Researcher: The target is ferredoxin from Neobacillus cucumis: MTKKFTIVDRDTCIACGACFVSAPEVFEYDDDGISFVYLDKNQGNVEIPEESIEDVIEAYDGCPSGSIKISNEPFNSDPGKFE

The starting design is a 67-residue minibinder: PSAYVLKGRRLMKENPPKNKELVREMKENGLKAAARKVAKEFGLSFVEAASYVFQVHIAAKKAAENS

Modelled complex:
Amino acid sequence: MTKKFTIVDRDTCIACGACFVSAPEVFEYDDDGISFVYLDKNQGNVEIPEESIEDVIEAYDGCPSGSIKISNEPFNSDPGKFE
Amino acid sequence: PSAYVLKGRRLMKENPPKNKELVREMKENGLKAAARKVAKEFGLSFVEAASYVFQVHIAAKKAAENS
Repeated sequence: MTKKFTIVDRDTCIACGACFVSAPEVFEYDDDGISFVYLDKNQGNVEIPEESIEDVIEAYDGCPSGSIKISNEPFNSDPGKFE
Repeated sequence: PSAYVLKGRRLMKENPPKNKELVREMKENGLKAAARKVAKEFGLSFVEAASYVFQVHIAAKKAAENS
């Protein structure tokens, strides 16, 4: 099994809510509707729970602005670390 | 706001809180299942339907906070 990490680029998120709808166990939203990974306050350093991986991948595939990032390595609060 | 957020707000306005069946679906089967049902019912993409369901969820959360 491959370890996976996720983070939201809150600067590019367009507040559509699709990632929260796809993976409400991983993503939360602020008062403006901008999503974030609540697991570790959007640091991207907590491994995605195994039962949530499919939902997070769906959020990644469905984000219209490409704001959901997935990596095999921790992000250290940098959504652009591997780009 | 994004085009998806604006679309969801329009659908919410046109289909006000009488969406009892939608709210029940959200509670029983989650927001994702509700969004798939909305997408099918309104002929929308998943993202458009998810924005609508998200707006319903936000409205329900605000109503609960004022109770």

How does it sit?

Modeller: Its fourth helix lays V47, A50, F54, H57 and I58 across a largely nonpolar target patch formed by C16, G17, A18, F20, V21, Y29 and P64. The binder's S2, Y4 and V5 meet the target loop around I14. From its third helix, L31 touches the target's F20 and V21, while K32 and R36 reach an acidic area. All structures and outcomes here are computed, with no experiments behind them.

Researcher: Would the K32->F variant lose grip on the target?

Modeller: Yes, its predicted grip loosens sharply. The lysine forms salt bridges with the target's D55 and E58 and a hydrogen bond to the backbone of S22. Phenylalanine can do neither, which probably explains why the variant finds no reliable placement.

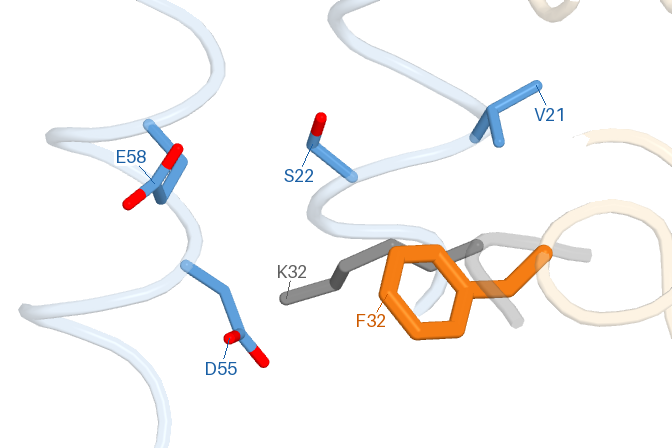
K32->F beside the target's V21, S22, D55 and E58, with the old side chain gray, the new one orange and target residues blue. These views use one predicted model apiece and draw its polar contacts as dashes; some don't hold up in repeat predictions, and the text doesn't count them.

Researcher: What does I58->L do to the interaction?

Modeller: Nothing notable in the prediction, so the starting design remains the incumbent. These equally sized hydrophobic residues both rest against the target's Y29.

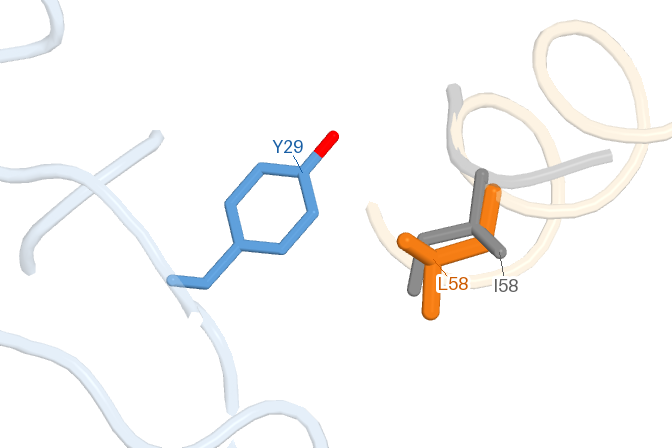
I58->L beside the target's Y29.

Researcher: In which direction does F46->W/H57->Y push binding?

Modeller: Strongly upward in the prediction, and this becomes the incumbent. In the fourth helix, F46 only grazes the target's V21 and S22, whereas tryptophan settles against V21. Tyrosine keeps the histidine's contact with the target's F20 and Y29 but drops its hydrogen bond to Y29. The binder's S51 also gains a hydrogen bond to the target's C16 backbone. Larger rings may cover the nonpolar surface better, though neither substitution can be credited alone.

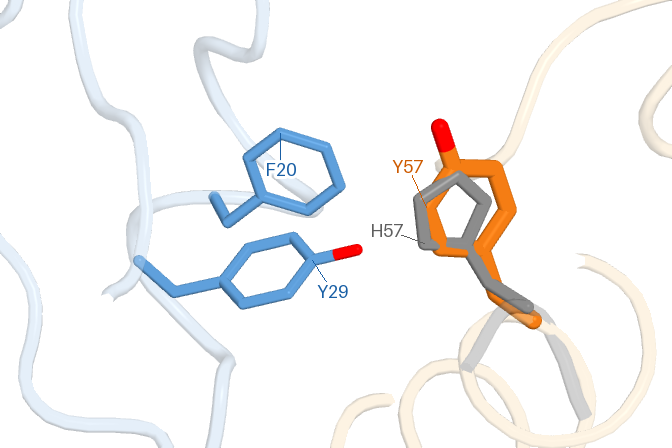
H57->Y beside the target's F20 and Y29.

Researcher: On that background, can K32->F out-bind the incumbent?

Modeller: No, it is predicted to fall far short, again without a dependable pose. The new aromatics apparently cannot compensate for losing the salt bridges to the target's D55 and E58.

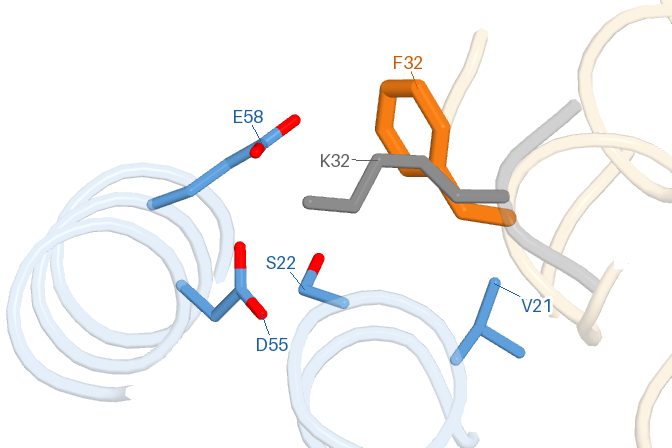
K32->F beside the target's V21, S22, D55 and E58.

Researcher: Does V47->I/F54->T outperform the incumbent?

Modeller: No, it is predicted to underperform badly, with no credible docking. V47 fits against the target's C16 and P64, and F54 spans its C16, G17, F20 and Y29. Isoleucine may crowd the first site, and small, polar threonine may leave the second uncovered, but their effects cannot be separated.

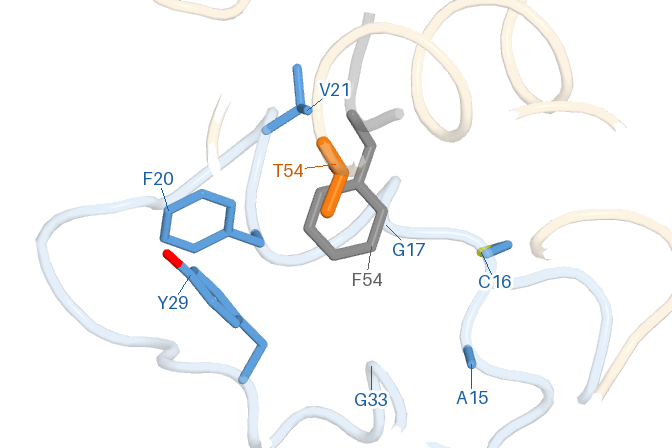
F54->T with nearby target residues including C16, G17, F20 and Y29.

Researcher: Would Y57->W lose grip?

Modeller: No, the predicted grip stays about the same, and tyrosine is kept. Tryptophan also lies against the target's F20 and Y29 and adds a hydrogen bond to Y29, which brings no evident benefit.

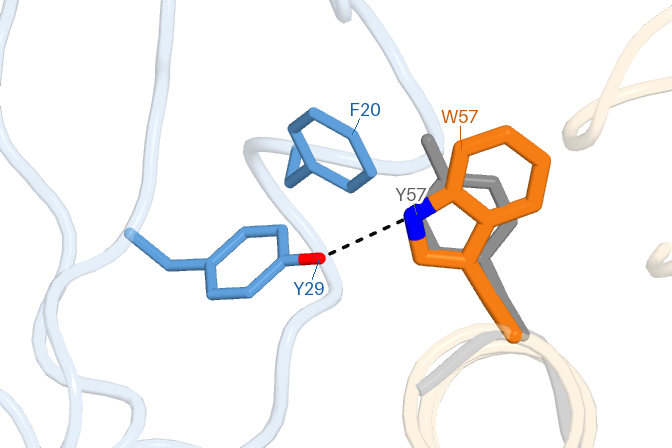
Y57->W beside the target's F20 and Y29.

Researcher: What does V5->D/A50->L do to the interaction?

Modeller: It loosens the modelled interaction greatly, leaving the placement uncertain. V5 touches the target's A15, and A50 nestles against its A18 and V21. A charge at the first nonpolar contact or bulk at the second could be responsible.

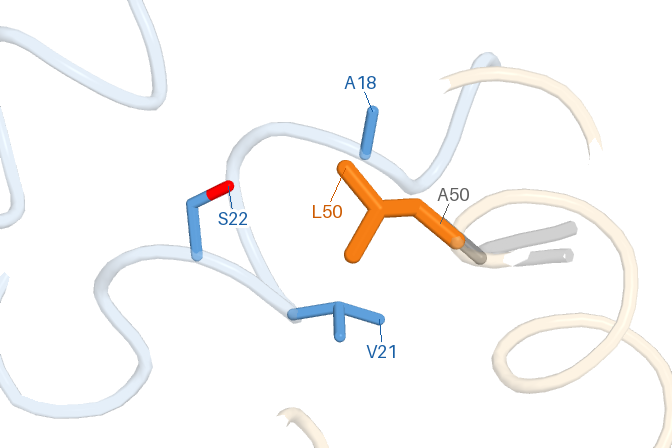
A50->L beside the target's A18, V21 and S22.

Researcher: Which way does A50->V/Y57->F push binding?

Modeller: Steeply downward in the prediction, with no trustworthy pose. Branched valine may not fit where alanine meets the target's A18 and V21. Phenylalanine removes the hydroxyl from the ring beside the target's F20 and Y29. I suspect crowding, since position 57 tolerates another ring, but the pair cannot establish that.

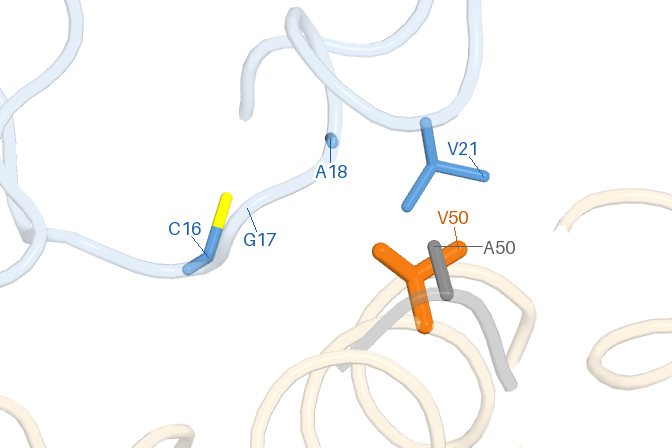
A50->V beside the target's C16, G17, A18 and V21.

Researcher: Can A35->Q/V47->A out-bind the incumbent?

Modeller: No, its predicted binding falls far short. In the third helix, A35 skims the target's V21, while glutamine skims C16 instead. Alanine at 47 gives up the target's C16 and P64 and merely brushes I14. The binder's K32 also loses close packing with the target's E58, and W46 with V21. This suggests a shifted binder, which either substitution might cause.

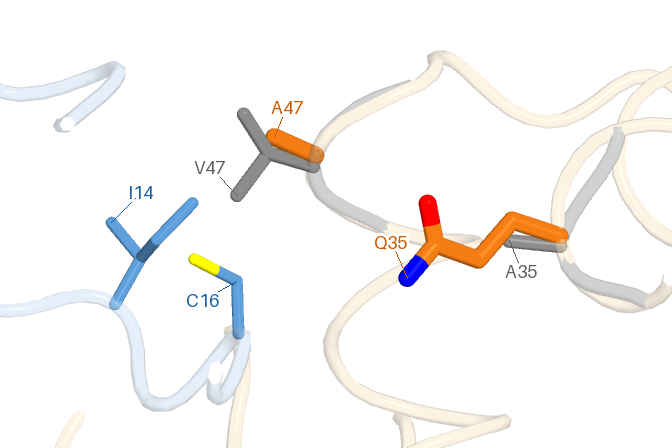
V47->A/A35->Q near the target's I14 and C16, with the old binder laid onto the new pose.

Researcher: Is it correct that K61->Y outperforms the incumbent?

Modeller: No, it is predicted to do far worse, and no convincing pose emerges. This fourth-helix lysine has only a glancing contact with the target's Y29, so the contacts don't explain the loss. Its positive charge may help against this acidic target.

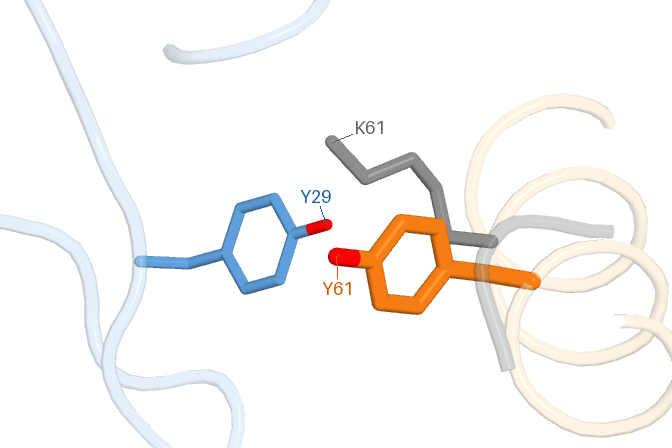
K61->Y beside the target's Y29.

Researcher: Would A50->S lose grip?

Modeller: Yes, its predicted grip loosens. Serine still touches the target's A18 and V21, and the binder's W46 gains a hydrogen bond to the target's S22. A hydroxyl is probably unwelcome in this snug, nonpolar spot, consistent with the losses in variants carrying larger residues here.

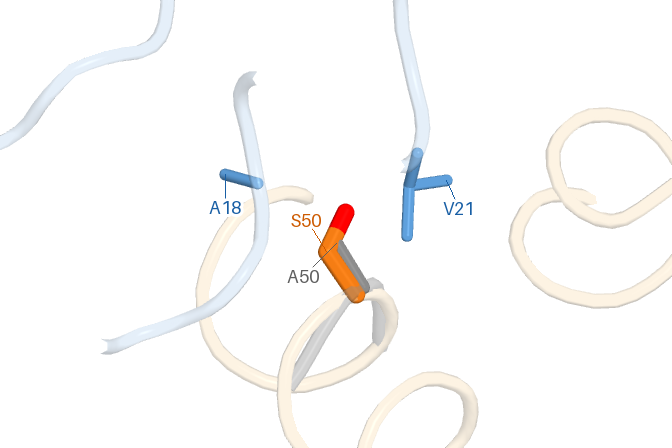
A50->S beside the target's A18 and V21.

Researcher: What does F54->L do to the interaction?

Modeller: It loosens the modelled interaction considerably. Leucine keeps the target's G17, F20 and Y29 but loses C16. Glycine has no side chain, so G17 likely leaves room that a broad, flat ring fills better than leucine or threonine.

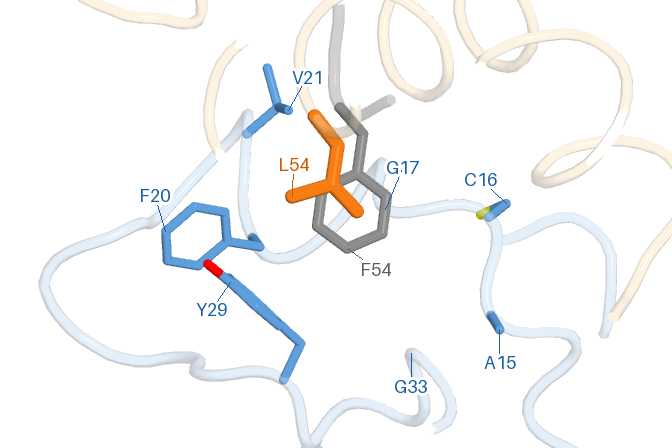
F54->L with nearby target residues including C16, G17, F20 and Y29.

Researcher: In which direction does I58->V push binding?

Modeller: Upward in the prediction, and this becomes the incumbent, retaining W46 and Y57. Valine touches the target's Y29 just as isoleucine does, so the contacts offer no explanation. The shorter side chain may simply fit more comfortably.

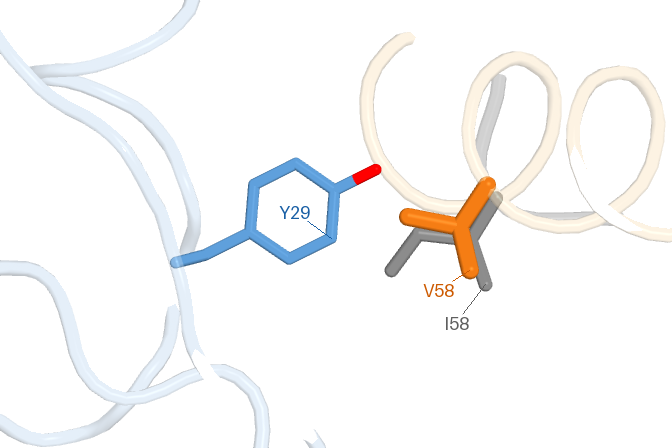
I58->V beside the target's Y29.

Researcher: Can L31->V/V47->I out-bind that incumbent?

Modeller: No, it is predicted to fall far short. Position 31 keeps the target's V21 but trades F20 for P24, while position 47 keeps P64 but loses C16. The binder's W46 gains a hydrogen bond to the target's S22, but S51 loses its own to C16, Y4 leaves I14, and K32 sits less closely against E58. The pair seems to disturb the fit widely.

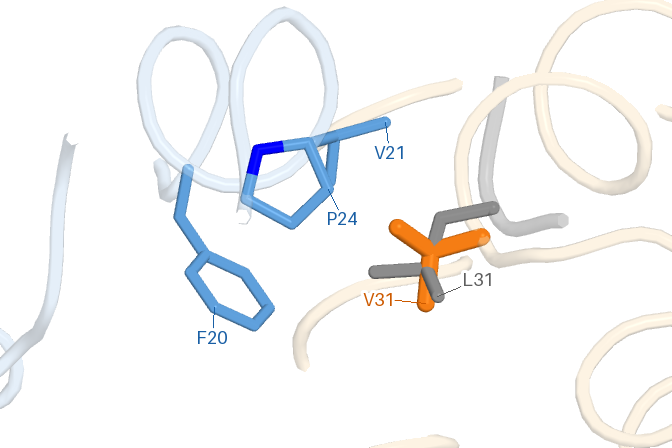
L31->V beside the target's F20, V21 and P24.

Researcher: Does Y4->F/V58->L outperform the incumbent?

Modeller: No, it underperforms in the prediction. Phenylalanine keeps the target's I14 and P64, leucine keeps Y29, and the binder's K61 gains a hydrogen bond to that tyrosine. Since leucine ties with isoleucine earlier and valine beats isoleucine, position 58 could account for the loss, leaving the role of Y4's hydroxyl unresolved.

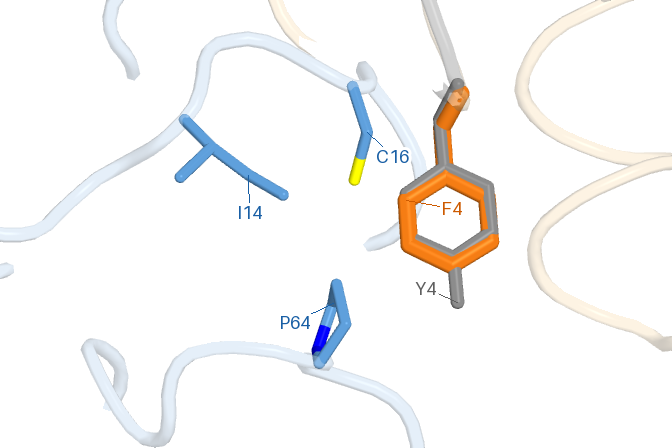
Y4->F beside the target's I14, C16 and P64.

Researcher: Would S2->Q lose grip?

Modeller: Yes, the predicted grip loosens greatly. Serine, in the binder's opening loop, tucks against the target's I14, whereas glutamine makes no lasting contact. The binder's Y4 also leaves the target's I14 and P64, although W46 gains a hydrogen bond to S22. A small residue may be needed to seat this end.

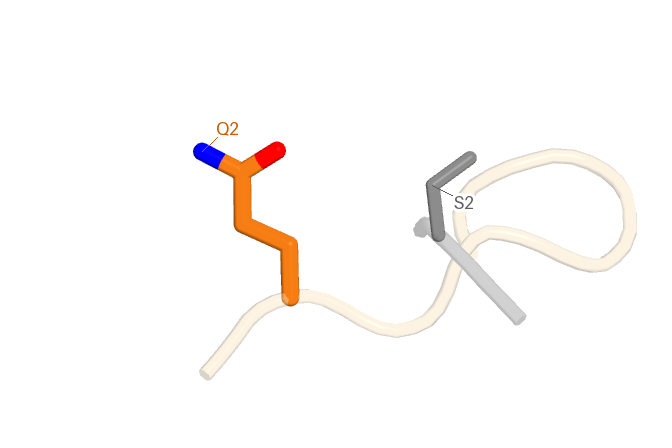
S2->Q, with the old binder laid onto the new pose and no target residue near enough to draw.

Researcher: What does K32->R do to the interaction?

Modeller: It loosens the modelled interaction markedly. Arginine keeps the salt bridges to the target's D55 and E58, and exchanges close packing against S22 for a hydrogen bond to its backbone. That hardly explains so large a loss, but together with phenylalanine it suggests that lysine's slender shape matters as well as its charge.

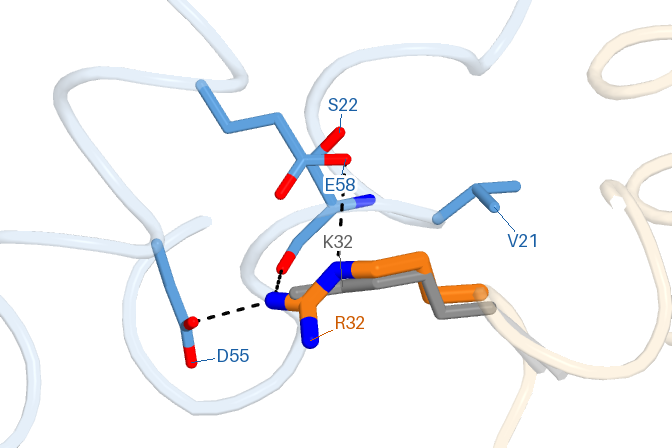
K32->R beside the target's V21, S22, D55 and E58.

Researcher: Which design is best overall?

Modeller: The one carrying F46->W/H57->Y/I58->V, which has a confidently modelled interface and is predicted to bind far better than the start: PSAYVLKGRRLMKENPPKNKELVREMKENGLKAAARKVAKEFGLSWVEAASYVFQVYVAAKKAAENS

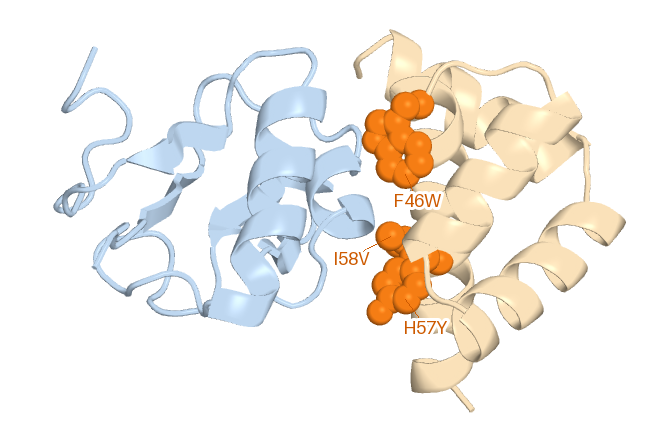
The final complex, with the target pale blue, the binder pale orange and side chains differing from the start as orange spheres.

Researcher: What does this target want from a binder?

Modeller: The predictions favor a helix closely fitted to the nonpolar patch: phenylalanine at 54 over the target's G17, F20 and Y29, alanine at 50 against A18 and V21, and valine at 58 beside Y29. Tryptophan at 46 and tyrosine at 57 are favored as a pair, with tryptophan about as good at 57. Around that core, they favor lysine at 32 for the target's D55 and E58, serine at 2 beside I14, and lysine over tyrosine at 61. The binder's Y4, L31 and V47 supply further nonpolar contact, though they are only ever changed alongside other residues, and S51 bonds to the target's C16 backbone.

The predictions argue against bulk or polarity at 50, a smaller residue at 54, a longer one at 2, and phenylalanine or even arginine at 32. An extra hydrogen bond is no guide by itself, since several variants gain one and still have weaker predicted binding.